User: How does a nanobody grip a surface that mixes greasy side chains, charges and exposed backbone? The target is a DUF2190 domain-containing protein from the Bacteroidota/Chlorobiota group.

Target: MAIPSKTFQPTLTLTIKATMDLPAYRFVDYQGKLCDDNQKALGVCVGKWSSGSYAGIIVLGTAIVEAGGTINAGDKVASDAYGRAKVATTGEVNGRALNSANIGEFVRILLVP

Starting nanobody: QVQLVESGGGLVQAGGSLRLSCGASGTTSGIYRMGWYRQASGKQRELVASIDDEGVPYYADSVKGRFTISRDNAKNTVYLQMNSLKPEDTAVYYCKAITVRGQSPDDYWGQGTQVTVSS

The two are predicted to dock like this:
């Protein structure tokens, strides 16, 4: 029997103008850019968005984010310099990890406003 | 569904080389990342190397400089060239594929191939 695939349950999605190209599954800031290192995210883009387009951003609920390093379930999660998920040490916490992941794998995040 | 088949494992003396292959079949559209994990007896499975759909590799520190991962996108096949093998490289090696299809990523695993490095 296959293990169920990773899912996400957005409770609120906003539309914001992308001000740069946004890769899928990344933290996005309030300016429509990828989050910088330790920056507080507005939310997570699910799809890939070109600069100037209107991106769908998950701002509440759970979302899937690409891991930029090793994450364990339960960790506090911040953005790295490329909007990927990393273990929070200082700065803003964007959510809590619901599964463990290695670099390049995907982690489901319970988003924290 | 994606099926992964590993090959190339075996017994080799320390200092030797092996090349692992992992072919993906089934609904292989949307394979984003492929990689190799290993599990030594009594230990947790660990990432060895992975490669994304643009060919950018990642290596665990324990294998950098000795192992090389490569990918043939046309065949949906990933290779792991293992040089300068050490007894501590002994493990079952598993291929993993991560798909990004629709709105949710999925993980797929092979059944594993044994690599044994004798001193």
């Amino acid at each position: 029997m296959a293990i169920p695939s990773k899912t996400f349950q957005p409770t609120l999605t906003l539309t914001i103008k992308a001000t740069m190209d946004l890769p899928a599954y990344r933290f996005v800031d309030y300016q429509g850019k990828l989050c910088d290192d330790n920056q507080k995210a507005l939310g997570v883009c699910v799809g890939k968005w070109s600069s100037g387009s209107y991106a769908g951003i998950i701002v509440l609920g759970t979302a899937i984010v690409e891991a930029g390093g090793t994450i364990n379930a339960g960790d506090k999660v911040a953005s790295d310099a490329y909007g990927r998920a990393k273990v929070a040490t200082t700065g803003e916490v964007n959510g809590r990890a619901l599964n463990s992941a290695n670099i390049g794998e995907f982690v489901r995040i319970l988003l924290v406003p | 569904q994606v099926q992964l088949v590993e090959s190339g494992g075996g017994l080799v003396q320390a200092g030797g080389s092996l090349r692992l292959s992992c072919g993906a079949s089934g609904t292989t559209s949307g394979i984003y990342r492929m990689g190799w994990y290993r599990q030594a007896s009594g230990k947790q499975r660990e990432l060895v190397a992975s490669i994304d759909d643009e060919g950018v590799p990642y290596y665990a520190d324990s294998v950098k400089g000795r192992f090389t991962i490569s990918r043939d996108n046309a065949k949906n096949t990933v290779y792991l060239q293992m040089n300068s093998l050490k007894p501590e490289d002994t493990a079952v090696y598993y291929c993993k594929a991560i798909t990004v299809r629709g709105q949710s990523p999925d993980d797929y695993w092979g059944q594993g191939t044994q690599v044994t490095v004798s001193s």

Reply: It must cover nonpolar patches while giving buried polar groups partners. Every structure here is modelled, so every binding effect is a prediction. Numbering is sequential along each chain, without an antibody scheme. Edited residues are the binder's, and each mutant is compared with the parent, the best design so far.

User: Tyr58 in CDR2 touches target Ile103, and Asp107 in CDR3 forms a salt bridge with target Lys6. With Tyr58 to Phe and Asp107 to Leu, would the binder hold more firmly?

Reply: No, less firmly, by prediction, and no reliable pose emerges. Leucine cannot pair with lysine, though either edit could be responsible.

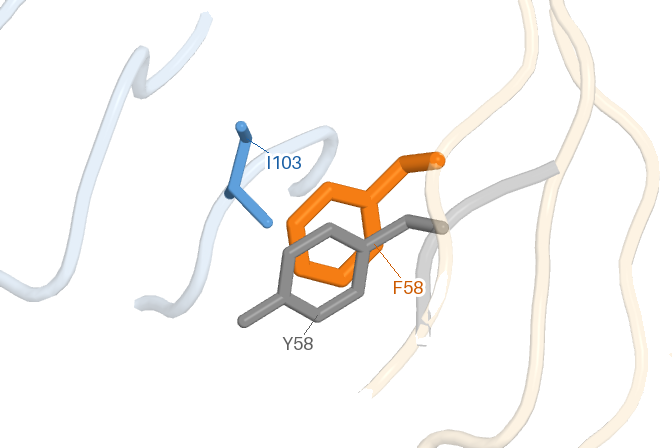
Tyr58 to Phe beside target Ile103, with the old side chain gray, the new orange and the target blue. Dashes in these pictures mark polar contacts in a single prediction; the description keeps to bonds found in a majority of the models.

User: Ile98 in CDR3 rests against target Glu105 and Phe106. Is Ile98 to Asp stronger or weaker than the parent?

Reply: Weaker, as modelled, with no dependable placement. A carboxylate probably suits neither the aromatic ring nor the neighbouring acid.

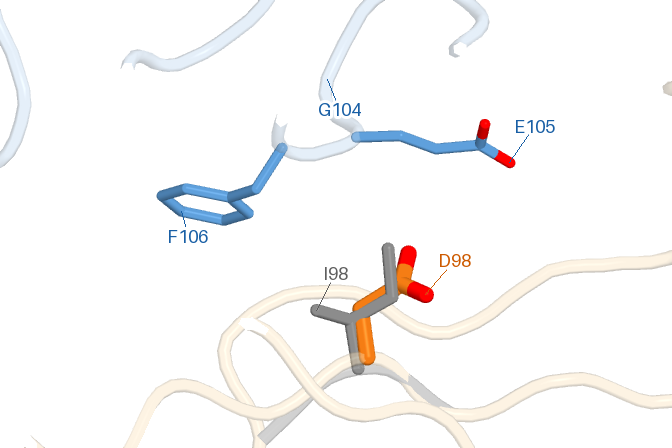
Ile98 to Asp, overlaid on the parent's pose, near target Glu105 and Phe106.

User: Tyr32 in CDR1 hydrogen-bonds to target Glu66 and contacts Phe106; Asp106 in CDR3 grazes target Ser5. What follows from Tyr32 to Gly with Asp106 to Asn?

Reply: Decline, in the prediction. The pose is uncertain. Glycine may leave Phe106 uncovered, but the edits cannot be separated.

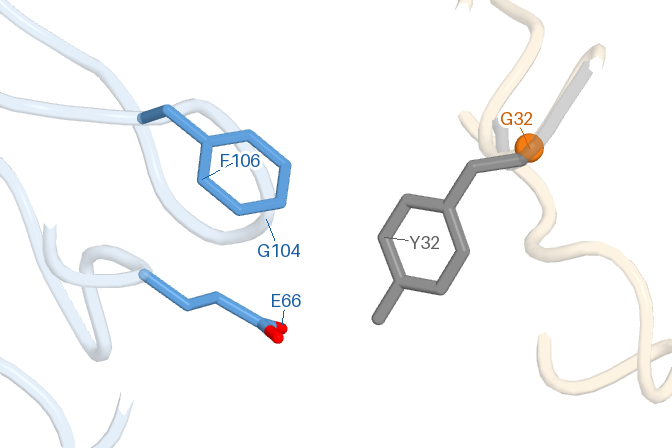
Tyr32 to Gly, overlaid on the parent's pose, near target Glu66 and Phe106.

User: Pro105 in CDR3 sits on target Ile64 and Phe106. Would Pro105 to Tyr, together with Tyr32 to Asn, tighten the hold?

Reply: Yes, greatly, by prediction, and this mutant becomes the parent. The pose shifts. Tyr105 lies against target Lys6, Thr7, Phe8 and Ile64, and forms a backbone hydrogen bond with Lys6. Asn32 keeps only Phe106, while binder Gln103 gains a backbone pairing with target Phe8. Unlike proline, tyrosine has a backbone NH to donate, which may help, though the credit belongs to the pair.

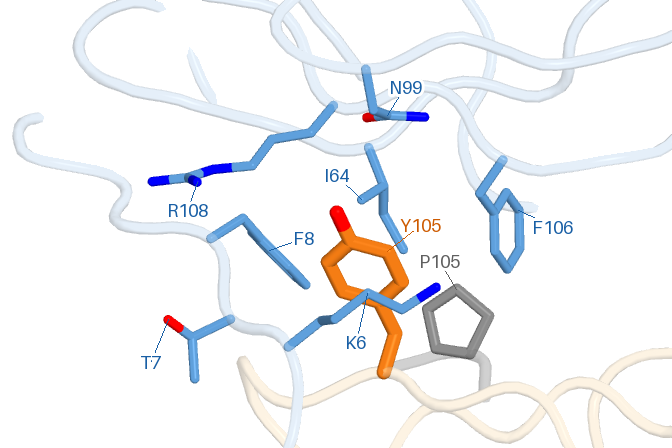
Pro105 to Tyr among target Lys6, Thr7, Phe8 and Ile64.

User: Asp106 now hydrogen-bonds to target Ser5. Is Asp106 to Arg stronger or weaker?

Reply: Weaker, as computed, although arginine keeps that bond and reaches the backbone of target Ile3. Positive charge near target Lys6 may outweigh the added contact.

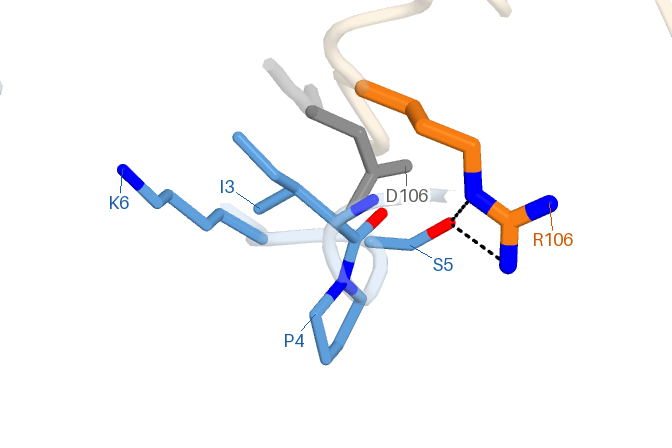
Asp106 to Arg near target Ile3, Ser5 and Lys6.

User: Asn32 touches target Phe106, and Gly102 in CDR3 brushes target Phe8 and Tyr25. A verdict on Asn32 to Glu plus Gly102 to Arg?

Reply: Decline, as predicted. Glu32 adds target Tyr25, Arg102 only skims Phe8, and binder Asp53 pairs with target Lys48. These contacts do not explain the loss.

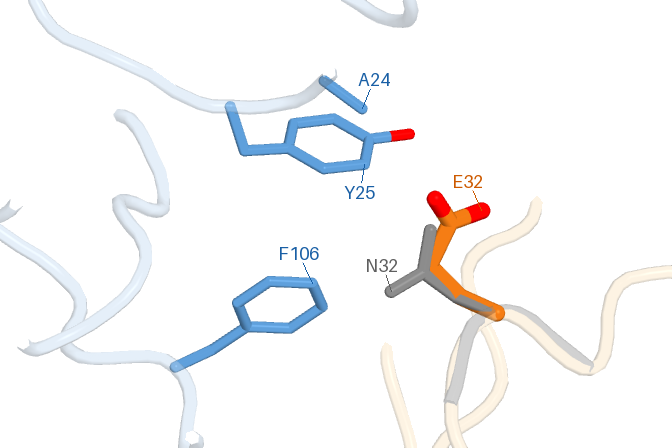
Asn32 to Glu beside target Tyr25 and Phe106.

User: Tyr58 meets target Ile103, while Ser104 in CDR3 lightly touches target Ser5 through Phe8. Would Tyr58 to Gly with Ser104 to Gly grip more firmly?

Reply: No, far less firmly in the model, which finds no convincing pose. Lost ring packing or a floppier loop could be the cause.

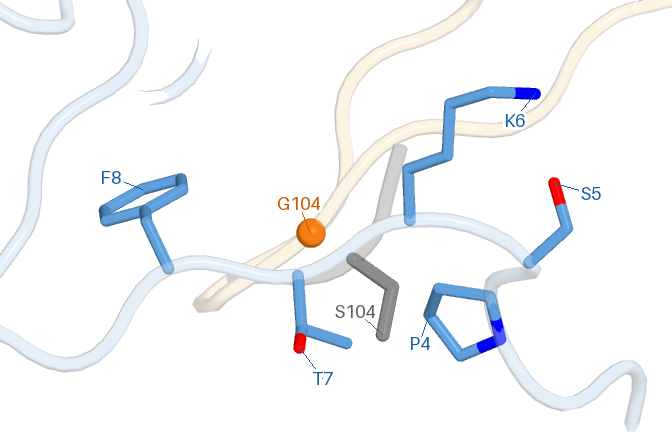
Ser104 to Gly alongside target Ser5 through Phe8.

User: Tyr105 covers target Lys6, Thr7, Phe8 and Ile64. Is Tyr105 to Ala stronger or weaker?

Reply: Weaker, by prediction. The backbone bond to Lys6 survives, but alanine's packing is confined to target Phe106. The ring itself therefore appears to contribute.

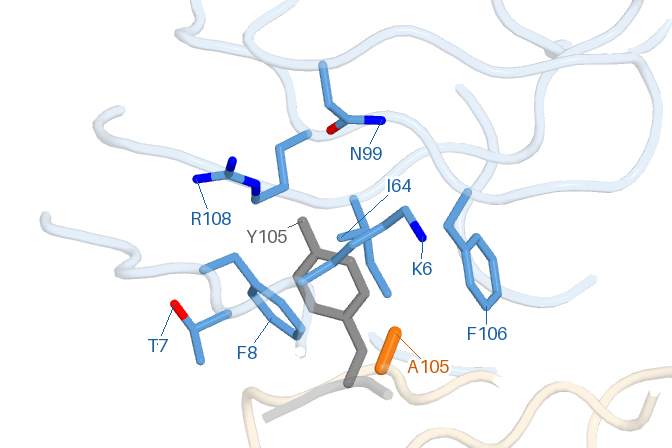
Tyr105 to Ala near target Lys6, Phe8, Ile64 and Phe106.

User: Ile98 leans on target Phe106. What about Ile98 to Leu with Tyr105 to Val?

Reply: Decline, and a large predicted one, without a trustworthy pose. Both side chains remain nonpolar, so shape may matter, but this pair cannot show where.

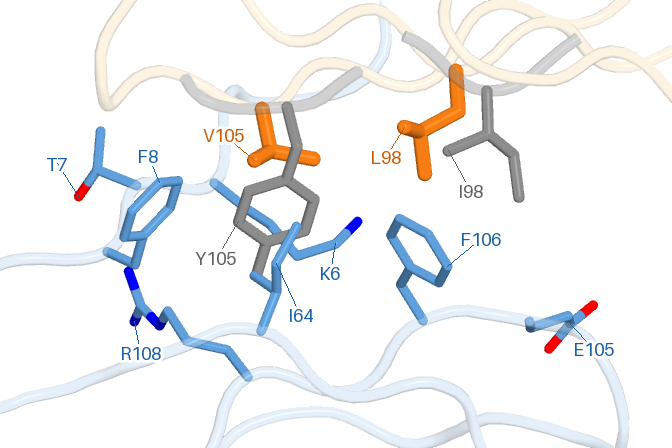
Tyr105 to Val and Ile98 to Leu near target Phe8, Ile64 and Phe106.

User: Would Tyr105 to Val alone hold more firmly than the parent?

Reply: No, much less firmly, as modelled, so this edit suffices for a large loss. Valine keeps the backbone bond and touches target Lys6, Ile64 and Phe106, but misses Thr7 and Phe8. It fares worse than alanine, perhaps because branching beside the backbone fits poorly here.

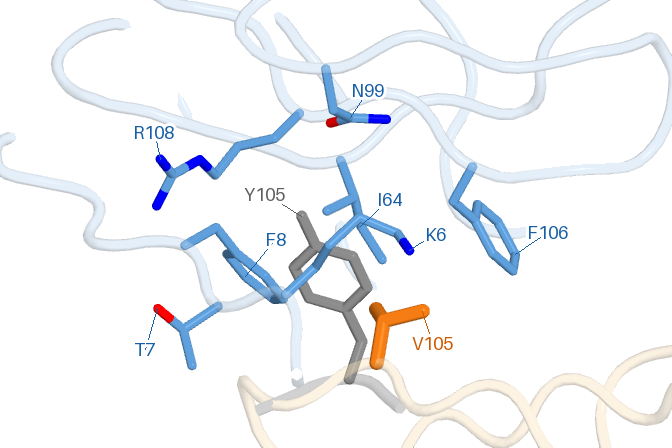
Tyr105 to Val near target Lys6, Thr7, Phe8 and Ile64.

User: Gln103 in CDR3 pairs with target Phe8's backbone and lies against Phe8 and Pro10. Is Gln103 to Glu with Tyr105 to Ala stronger or weaker?

Reply: Far weaker, by prediction, with no settled pose. Alanine alone costs less, suggesting that glutamate adds harm, perhaps by putting charge against nonpolar surface.

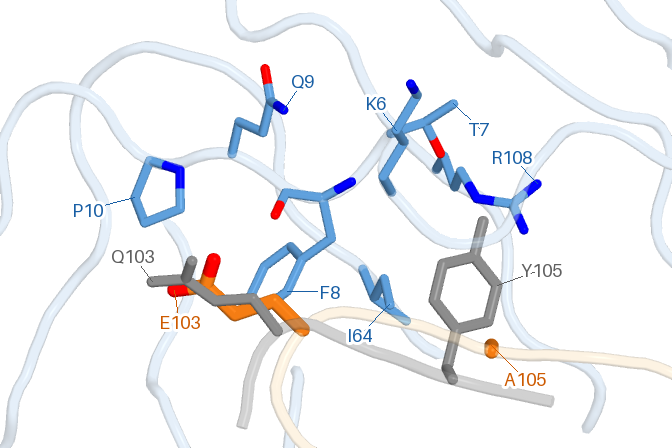
Tyr105 to Ala and Gln103 to Glu near target Lys6, Phe8 and Pro10.

User: A verdict on Tyr58 to Leu, next to target Ile103, combined with Tyr105 to Gly, next to target Lys6 through Phe8?

Reply: Decline, a steep one as computed, and the placement is unreliable. Both rings disappear, probably taking packing with them, but their shares are unknown.

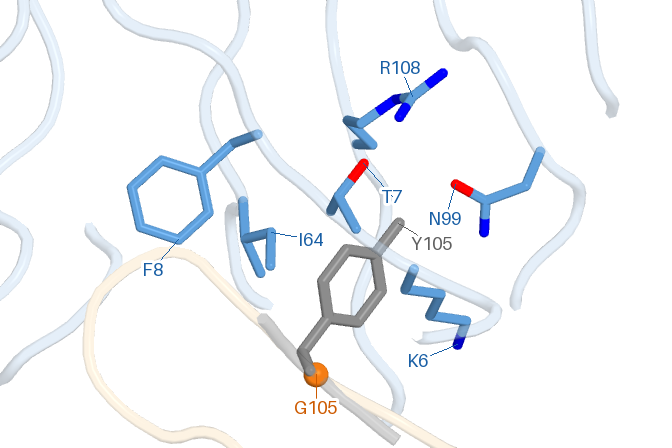
Tyr105 to Gly near target Lys6, Thr7, Phe8 and Ile64.

User: Ser104 only skims target Ser5 through Phe8. Would Ser104 to Pro give a firmer hold?

Reply: No, a far looser predicted hold, with no credible pose. Proline may distort the loop between binder Gln103 and Tyr105, which both pair with the target's backbone.

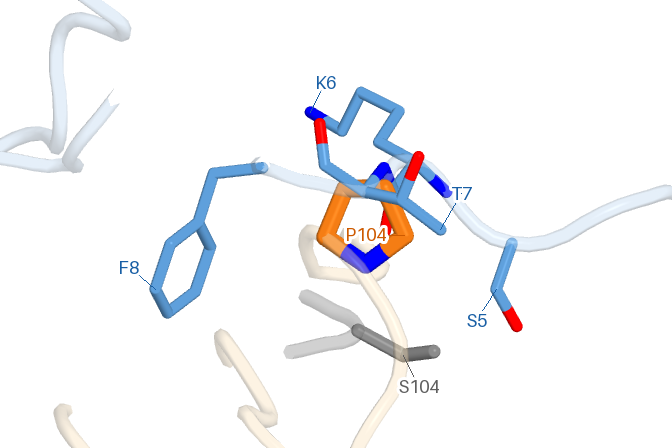
Ser104 to Pro, overlaid on the parent's pose, beside target Ser5 through Phe8.

User: At that same lightly touching position, is Ser104 to Tyr stronger or weaker?

Reply: Stronger, as modelled, and it becomes the parent. Tyr104 settles against target Ser5 and Thr7, and binder Gln103 gains a backbone hydrogen bond to Thr7. The ring probably covers surface beyond serine's reach without proline's backbone restriction.

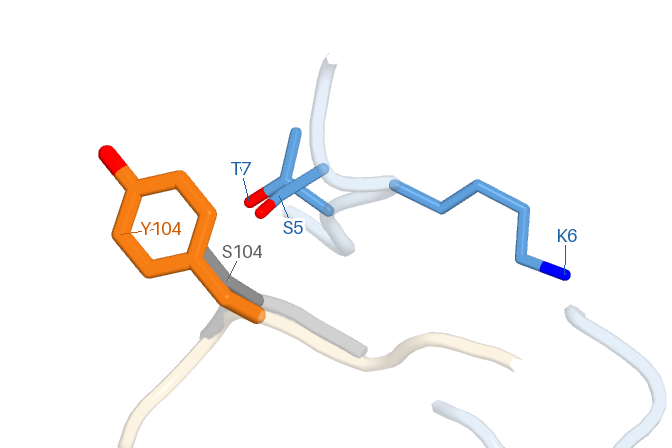
Ser104 to Tyr beside target Ser5, Lys6 and Thr7.

User: Asp107 still forms its salt bridge with target Lys6. Asp107 to Gln?

Reply: Decline, predicted to be large. Glutamine loses the bridge and merely grazes target Glu105. Polarity alone apparently cannot replace the negative charge.

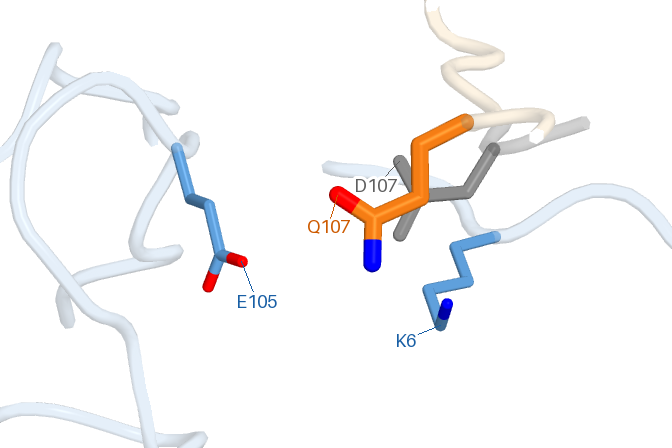
Asp107 to Gln near target Lys6 and Glu105.

User: Asp52 in CDR2 has no steady partner on the target. Would Asp52 to Asn bind more firmly?

Reply: Yes, by prediction, making this the parent. Asn52 hydrogen-bonds to target Glu66, plausibly because an amide can donate where an acid would repel. Binder Arg33 gains target Phe106, and binder Glu54 gains target Pro23. The improvement comes despite binder Lys96 losing its salt bridge to target Glu105, and binder Asp53 approaching the like-charged Glu66.

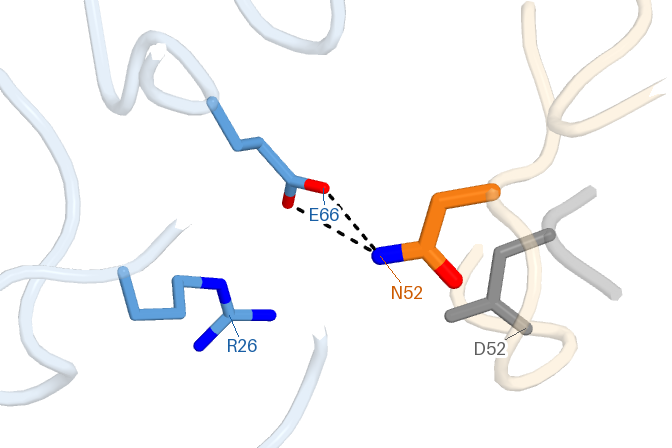
Asp52 to Asn near target Arg26 and Glu66.

User: Tyr105 retains its backbone bond to target Lys6 and its contacts with Thr7, Phe8 and Ile64. Is Tyr105 to Thr stronger or weaker?

Reply: Much weaker, as computed. The pose shifts, and threonine loses the backbone bond, touching only target Phe106. Binder Lys96 regains target Glu105, but Asn52 loses Glu66. Like valine, threonine is probably too short and awkwardly branched.

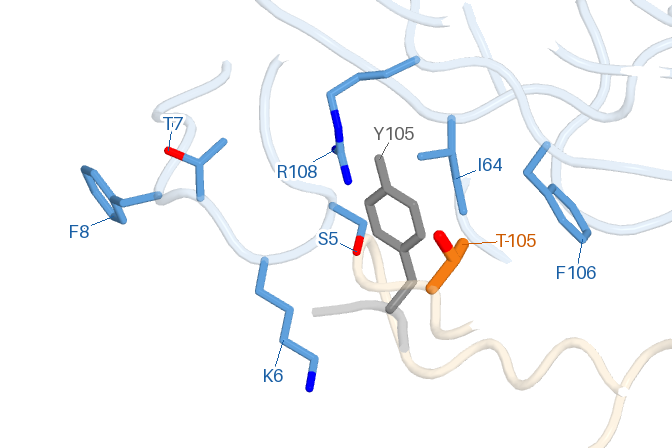
Tyr105 to Thr near target Lys6, Phe8, Ile64 and Phe106.

User: Which design comes out best?

Reply: The one carrying Tyr32 to Asn, Asp52 to Asn, Ser104 to Tyr and Pro105 to Tyr. It is predicted to bind far better than the start, with a confidently modelled interface.

Final nanobody: QVQLVESGGGLVQAGGSLRLSCGASGTTSGINRMGWYRQASGKQRELVASINDEGVPYYADSVKGRFTISRDNAKNTVYLQMNSLKPEDTAVYYCKAITVRGQYYDDYWGQGTQVTVSS

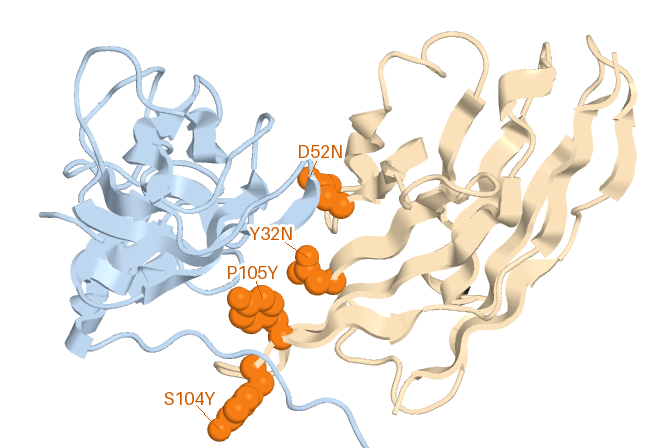
The final complex, with the target pale blue, the binder pale orange and changed side chains as orange spheres.

User: What does this target want from a binder?

Reply: The predictions favor a CDR3 that runs along target Ser5 through Phe8, pairing backbones through binder positions 103 and 105. They favor tyrosines at 104 and 105, probably a neutral side chain at 103, and aspartates at 106 and 107, the latter meeting target Lys6.

Binder Ile98 and Val100 supply nonpolar cover for target Phe106. Near target Glu66, a neutral donor at binder position 52 is preferred to an acid. Binder Arg33 and Tyr58 also engage Glu66 in the final model, though neither is tested alone.

The predictions disfavor acid at binder position 98, proline at 104, small or beta-branched residues at 105, arginine at 106 and loss of the charge at 107.